The target is Sec6 from flowering plants, a subunit of the exocyst complex that tethers secretory vesicles to the plasma membrane. The site is a largely helical surface mixing hydrophobic and charged side chains, and the binder is a 75-residue miniprotein.

Target sequence, possibly a single domain: MIFDAQYLLRYAQPTFLHHLKEAVLQTVSVIFEDPGVQELLVKLYHKEWSEGQVTEYLVATFGDYFTDVKMYIEERSFRRFVEACLEETVVVYVDRLLTQKNYIKEETIERMRLDEEFIMDFFREHISVSKVENRVSVLSDLRELASAESLDTFTLIYTNILEHQPDCPPEVVEKLVGLREGIPRKDAKEVIQECKDIYENSLIDGRPPKTGFVFPRVKCLTASKGGLWRKLT

Starting binder: DDDDDEDRELFREYAHDPEVLEALTDRYFRRLIRESDDDEDLSYEEKKEKMFKLIAKIEKEYDKILEIILDAADD

A model of the two together, with the target as the first chain:
């Protein structure tokens, strides 16, 4: 009977990694339950956020947590924790953007760009730039969509988004169009329907996103029970 | 503690059986996580510290289990 390190990697390590990842996700969830973190998150996309330093305080808070976590766990698990924290940050920012009711204005777009830079600068100190860029690109894609000059440009940007975010459902379009001032109801309905058709065509390709699925984790999108993409699964 | 010792003995006994080894690993860590995730009325600071310690404990226990399996397989 000859042992082989490949037995351990083949049968025990994947199961161990599953449980390790679950504990990491639970820890990130607890951190986001921090009352100090919650006080910052509820401000996202409101007047206080656009004039203040909400994201700067949030990443500073993460810095304090990261210092503590490093003292308890191995470097590899720490990197998994940082990646999970970044993913949760993106999910929460998307959820807050799509849930809030204020019209998106130029100062909104400017603050969104600054937030992406602060998030990028903080997280790339701990994990690879390409991983951070991949996750933050979700936020920059939505900012570009929200800042589209015209409704025609809007559908073009949505098409480009689906090339690297195929999990971005047309309900995102619905919500962002609703946050633009002065859109005639007929024009909004036409753009939304065009984007639904684009999305349905993209499902035929079946291409997965680069680094996982953000939009299925967004609460305001998963509350919909009548979405077309649910029926296709 | 007594359950931990019994499981560690089983890892030693079944170190050459990959299907049993996988099942033992899953059972061991499910129990470890369940015991730490008691629905106690904990403050936020207590929950935070508990979760950091859980990750560290999972890492530590996996290292111990690997040593047991490799030692048993080495005859």

All structures and binding outcomes here are computed, with none measured in the lab. Each candidate mutates the baseline, the best binder so far.

Problem: Does Y62N undermine the baseline's hold on the target?

Solution: Yes, predicted binding weakens. On binder helix 3, Y62 lies against target Q13 and F16, while asparagine reaches only F16. Binder E49 gains a hydrogen bond to target Y72, but that apparently cannot make up for losing the ring.

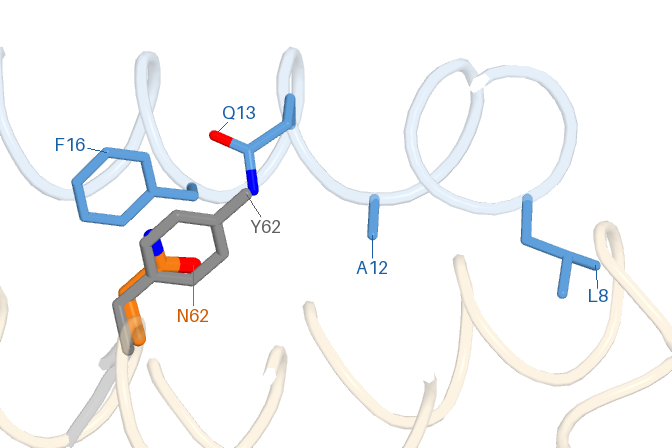
Y62N near target Q13 and F16, with the old side chain gray, the new one orange and target residues blue. Here and below, any dashes link polar atoms that lie close in one sampled model; the description keeps to bonds found in a majority of the models.

Problem: Does A15E/A56G/A73L strengthen binding?

Solution: No, predicted binding gets far weaker, with no reliable placement of the binder. Originally, loop residue A15 grazes target Y7, while on helix 3, A56 grazes target Y72 and I73, and A73 meets target F3. Glycine may loosen the helix, but no single mutation can be blamed.

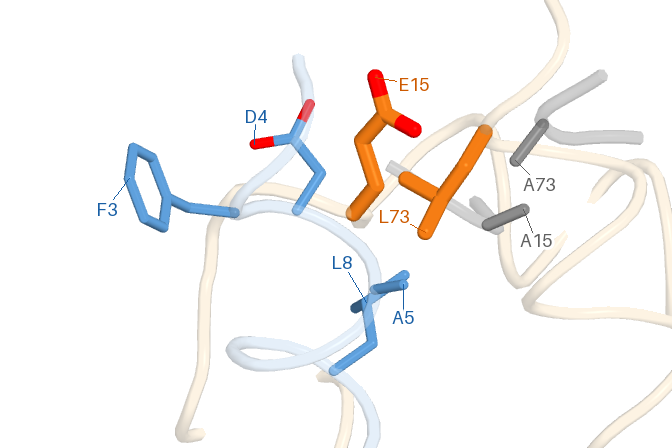
A73L and A15E with target F3, D4, A5 and L8.

Problem: K47E/D63I/D74Y: keep or toss?

Solution: Toss; modelled binding worsens. All sit on helix 3. E47 leans on target V30 more than lysine does, I63 removes an acid near target E74, and position 74 stays unengaged. Placing a negative charge near target E33 may hurt, though the contacts do not settle it.

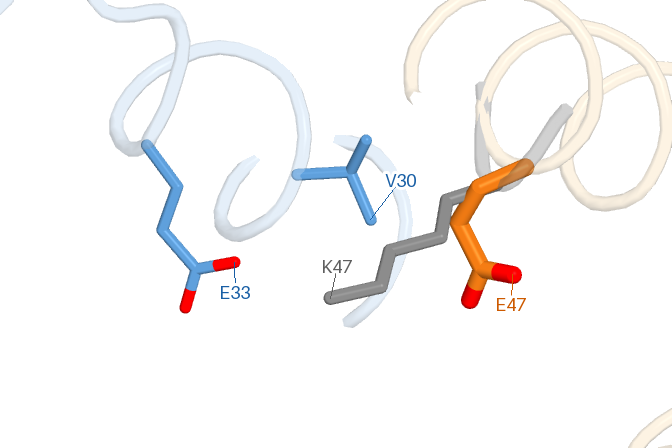
K47E beside target V30 and E33.

Problem: Does F29K/F52Y/L70P undermine what the baseline does well?

Solution: Yes, severely: the prediction finds no convincing complex. In the baseline, F29 on helix 2 covers target F16 and H19, and F52 on helix 3 nestles among target T27, Y65, V69 and Y72. L70 has no lasting contact, but proline disrupts helices. Any of these changes could contribute.

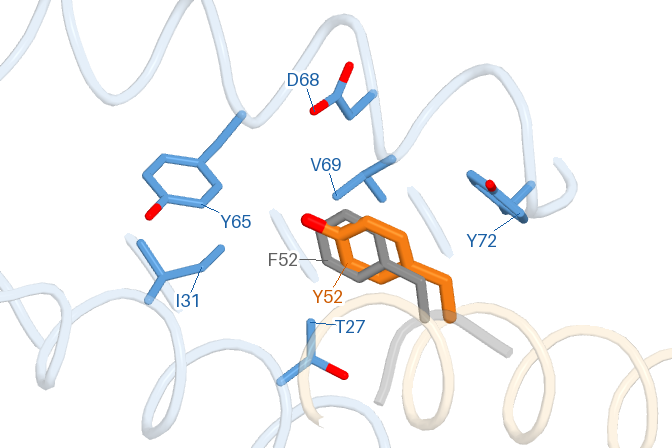
F52Y among target T27, Y65, V69 and Y72.

Problem: Does E59N tighten the binder's grip?

Solution: No, the computed grip loosens. E59 on helix 3 rests against target I73 and E74, hydrogen bonding to the E74 backbone and to S77. The shorter asparagine keeps only the S77 bond. Glutamate's reach seems to outweigh its repulsion from target E74.

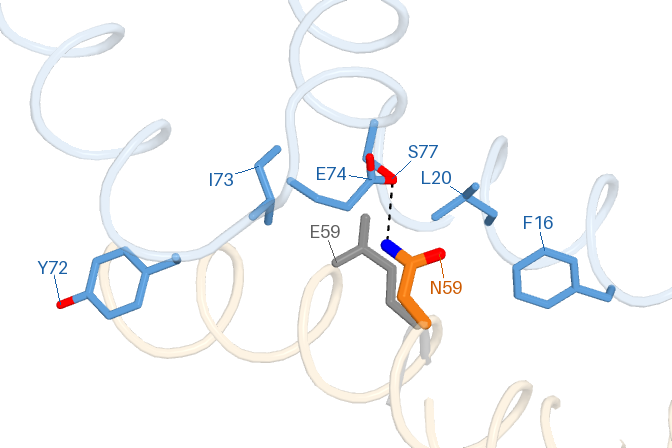
E59N near target I73, E74 and S77.

Problem: D74A: keep or toss?

Solution: Either, as predicted binding is about the same. Neither side chain engages the target steadily from this end of helix 3. The baseline retains aspartate.

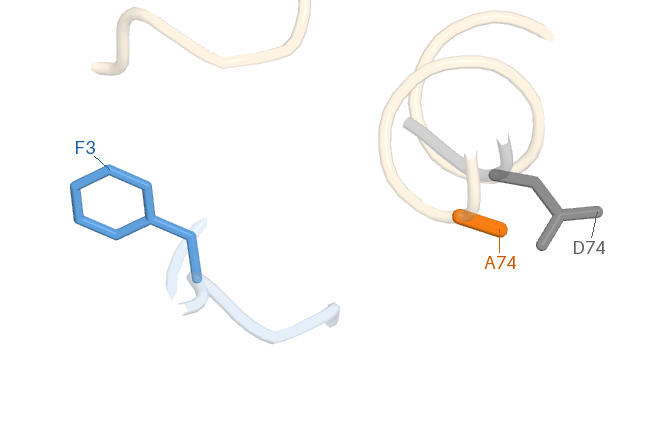
D74A with target F3.

Problem: Does Y44H undermine the existing interface?

Solution: No, it builds on it, improving predicted binding and becoming the baseline. Like tyrosine, this helix 3 histidine touches target V30, D34 and Y65 and hydrogen bonds to Y65. It also bonds to the V30 backbone, suggesting that the smaller polar ring fits better. Elsewhere, binder K48 gains a salt bridge with target D68, and binder L70 meets target L9.

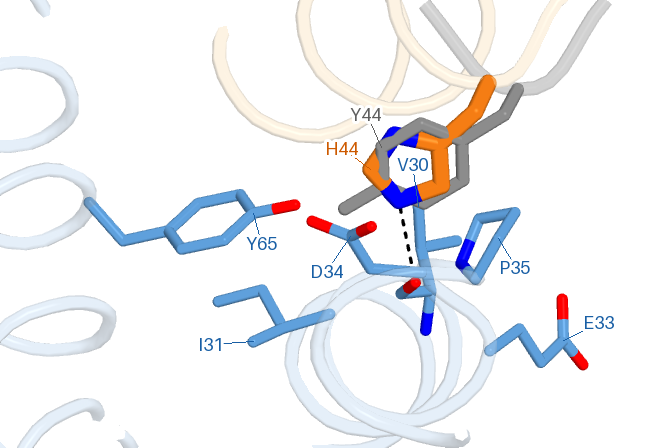
Y44H beside target V30, D34 and Y65.

Problem: Does K47R/F52R/D74N strengthen binding?

Solution: No, modelled binding drops sharply. R47 and R52 form salt bridges with target E33 and D68 respectively, while N74 only brushes target M1. However, position 52 gives up target T27 and V69, and binder K48 loses its own bridge to D68. The new charge pairs may not repay those losses.

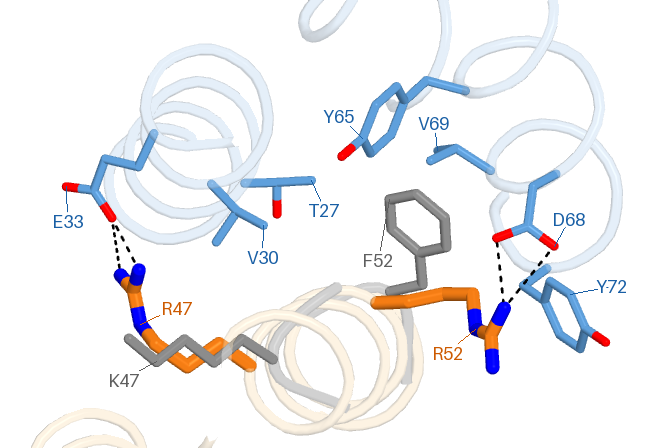
F52R and K47R with target T27, E33, D68 and V69.

Problem: M51I/L54V/I69L: keep or toss?

Solution: Toss; predicted binding is much worse. Along helix 3, I51 preserves contact with target Q26 and T27, V54 pulls back from target A23, and L69 grazes target L8. Binder I55 also loses target T27. Isoleucine and valine branch near the backbone and suit helices less well, which may matter more than these modest shifts.

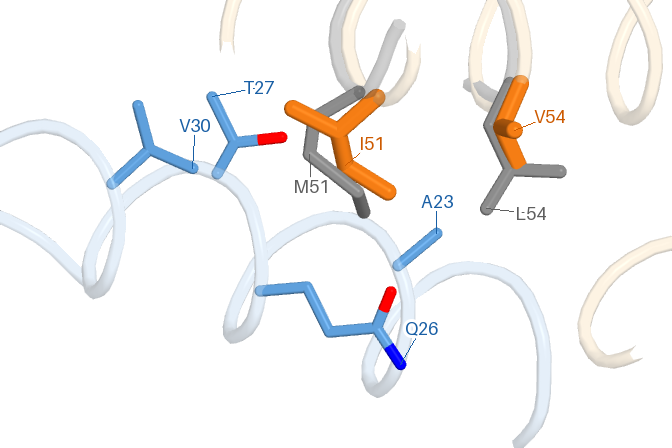
M51I and L54V facing target A23, Q26 and T27.

Problem: Does F52R alone undermine the baseline?

Solution: Yes, computed binding declines. Arginine again pairs with target D68 and touches Y72, but abandons target T27 and V69. Binder H44 also trades its bond to the target V30 backbone for one to D34. In this setting, a salt bridge seems a poor substitute for the ring's hydrophobic coverage.

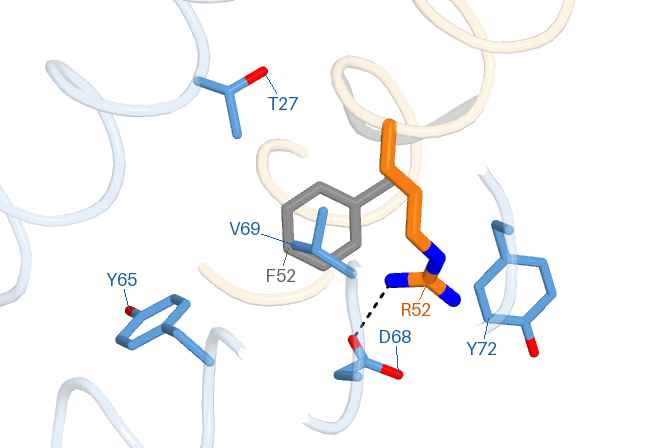
F52R among target T27, D68, V69 and Y72.

Problem: Does F29L strengthen binding?

Solution: No, binding is expected to weaken. Leucine still meets target F16 and H19, though distant binder L70 loses target L9. The contacts explain little, but a flat ring may suit those aromatic neighbors better.

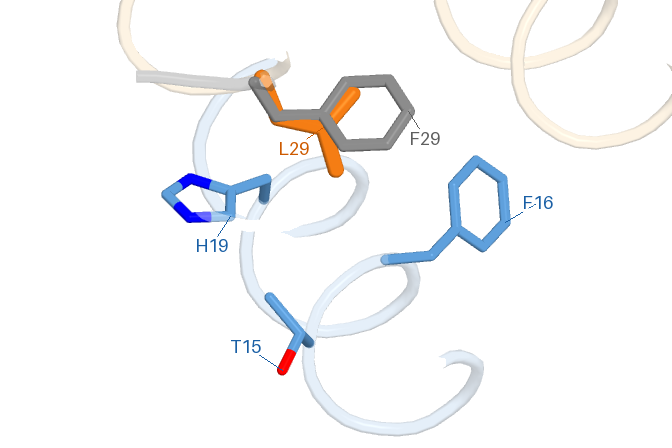
F29L beside target F16 and H19.

Problem: E49K/I55F/E59N: keep or toss?

Solution: Toss; modelled binding falls a long way. On helix 3, K49 loses a faint contact with target Y72, and the bulkier F55 exchanges target A23 for L20. N59 has no hydrogen bonds left to the target. E59N is already unfavorable alone on an earlier baseline, but the others' shares are unknown.

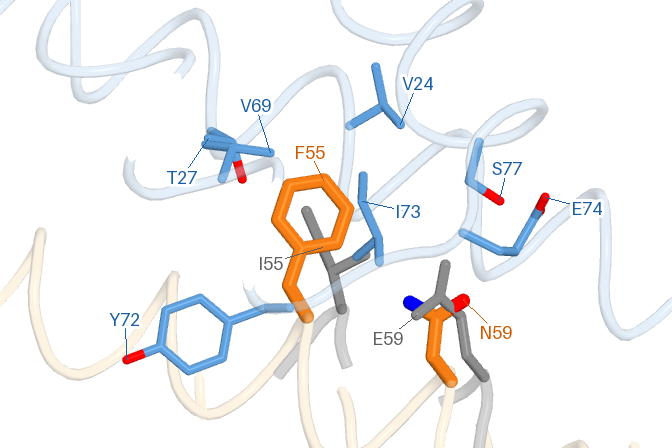
I55F and E59N with target V24, T27, I73, E74 and S77.

Problem: Does K48F/F52R/I58L undermine the baseline's strengths?

Solution: No, predicted binding improves, and all three mutations join the baseline. K48 touches target Y65 and pairs with D68, whereas F48 spreads across target T27, I31, Y65, D68 and V69. R52 now supplies the D68 salt bridge while touching target V69 and Y72. Further along helix 3, L58 keeps target L20 but releases F16.

Since F52R fares worse alone, context matters. Plausibly, positions 48 and 52 swap jobs, with F48 covering the hydrophobic surface that arginine leaves open. Neither K48F nor I58L is tested separately, so the credit is shared.

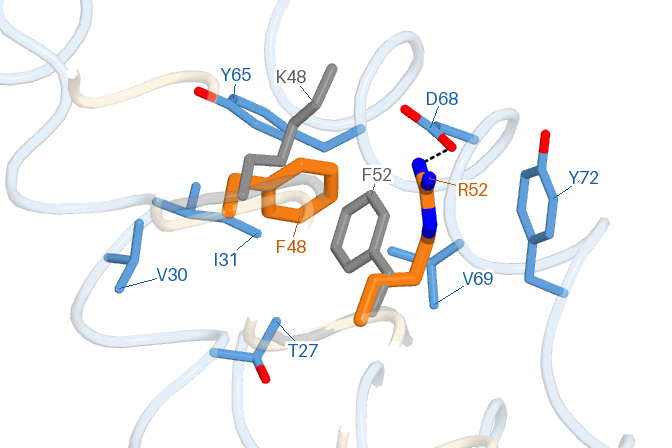
F52R and K48F with target T27, I31, Y65, D68, V69 and Y72.

Problem: Does I33L/E45R/M51L strengthen binding?

Solution: No, computed binding stays about level, so the baseline stands. L33 on helix 2 adds target E22 to its H19 contact. On helix 3, R45 pairs with target D68, and L51 trades target A23 for V30. D68 already has a partner in binder R52, so another may add little.

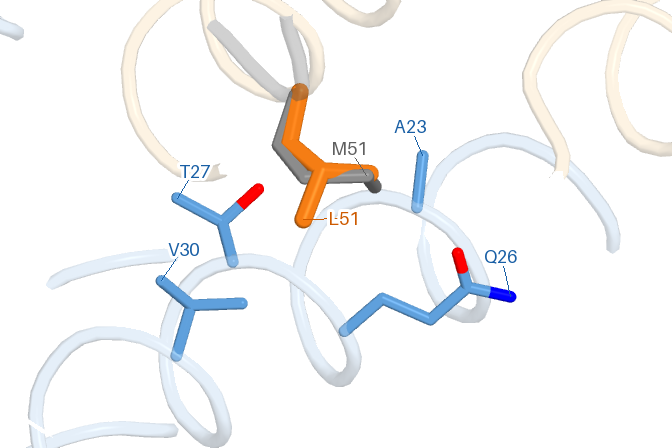
M51L near target A23, Q26, T27 and V30.

Problem: A15S/L58Y/L70V: keep or toss?

Solution: Toss; predicted binding worsens. S15 skims target L8 just as alanine does, and V70 loses target A5. Y58 extends beyond target L20 to H19 and A23, while binder T25 and I33 lose target F16 and H19 respectively. The larger ring may be crowding helix 2.

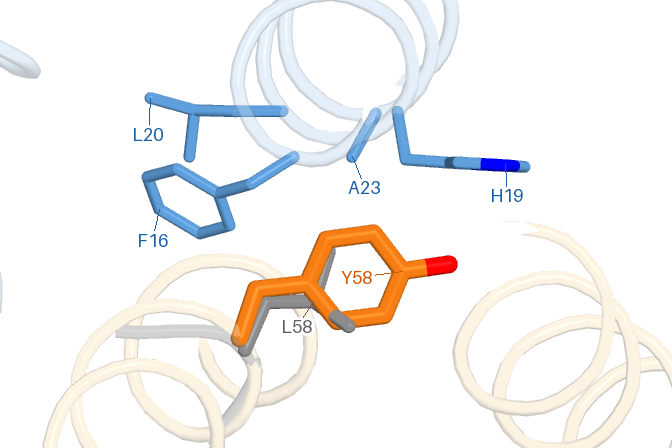
L58Y among target F16, H19, L20 and A23.

Problem: Does T25S/Y62F/I69L undermine the baseline?

Solution: Yes, modelled binding suffers. On helix 2, S25 replaces threonine's packing against target T15 and F16 with hydrogen bonds to T15 and the A12 backbone. F62 retains target Q13 and F16 and adds A12, while L69 still meets target L8. Binder L58 loses target L20, so reduced packing is a possible cause.

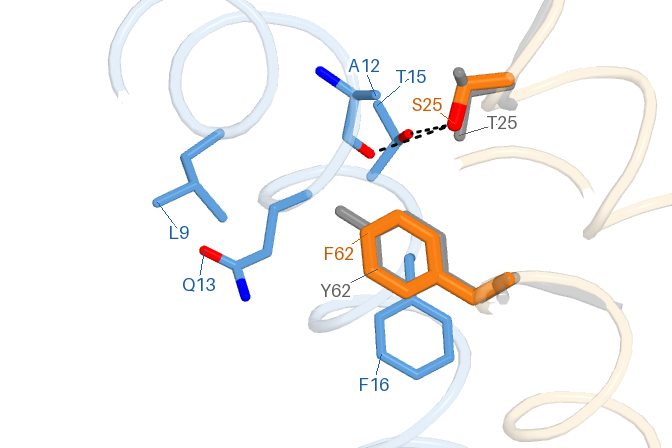
Y62F and T25S with target A12, Q13, T15 and F16.

Problem: Does E19K strengthen binding?

Solution: No, predicted binding is essentially unchanged. Neither residue at this helix 2 position makes lasting contact with the target, which probably explains why reversing the charge matters so little. The baseline keeps glutamate.

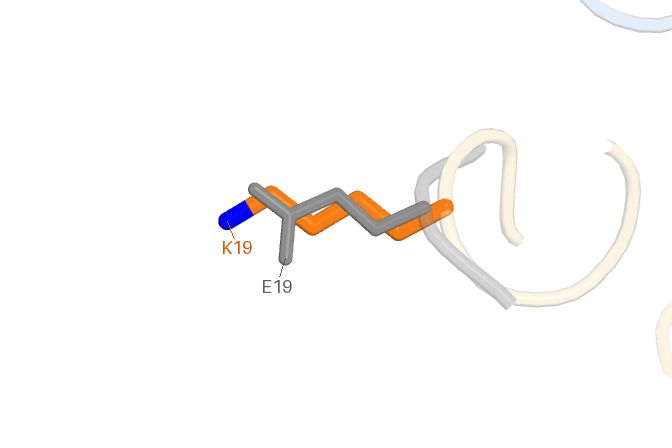
E19K, with no target residue close enough to be drawn.

The best design overall carries Y44H/K48F/F52R/I58L. Its interface is modelled with confidence, and its predicted binding is far better than the starting binder's.

Final binder: DDDDDEDRELFREYAHDPEVLEALTDRYFRRLIRESDDDEDLSHEEKFEKMRKLIAKLEKEYDKILEIILDAADD

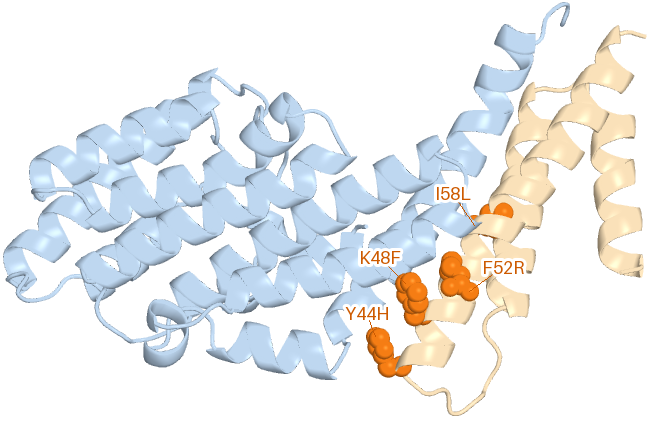
The final complex, with the target pale blue, the binder pale orange and the changed side chains as orange spheres.

The predictions favor a binder that covers this target's hydrophobic surface and anchors it with well-placed polar groups. On helix 3, that means histidine at 44, bonding to target Y65 and the V30 backbone, and phenylalanine at 48 over target T27, I31, Y65 and V69. Arginine at 52 pairs with target D68, but is favored only alongside F48 and L58. Glutamate at 59 reaches the target E74 backbone and S77.

The best model also places medium hydrophobic side chains at binder positions 51, 55 and 58, against the target stretch from L20 to T27. Around target F16, the predictions prefer phenylalanine to leucine at binder position 29, and tyrosine to asparagine at 62. Binder positions 19 and 74 appear tolerant.

The predictions argue against shortening E59, shrinking those rings, or trading hydrophobic coverage for a salt bridge with nothing to fill the gap. Proline or glycine in helix 3 and bulky rings at 55 or 58 also deserve caution, although they appear only in combination with other mutations.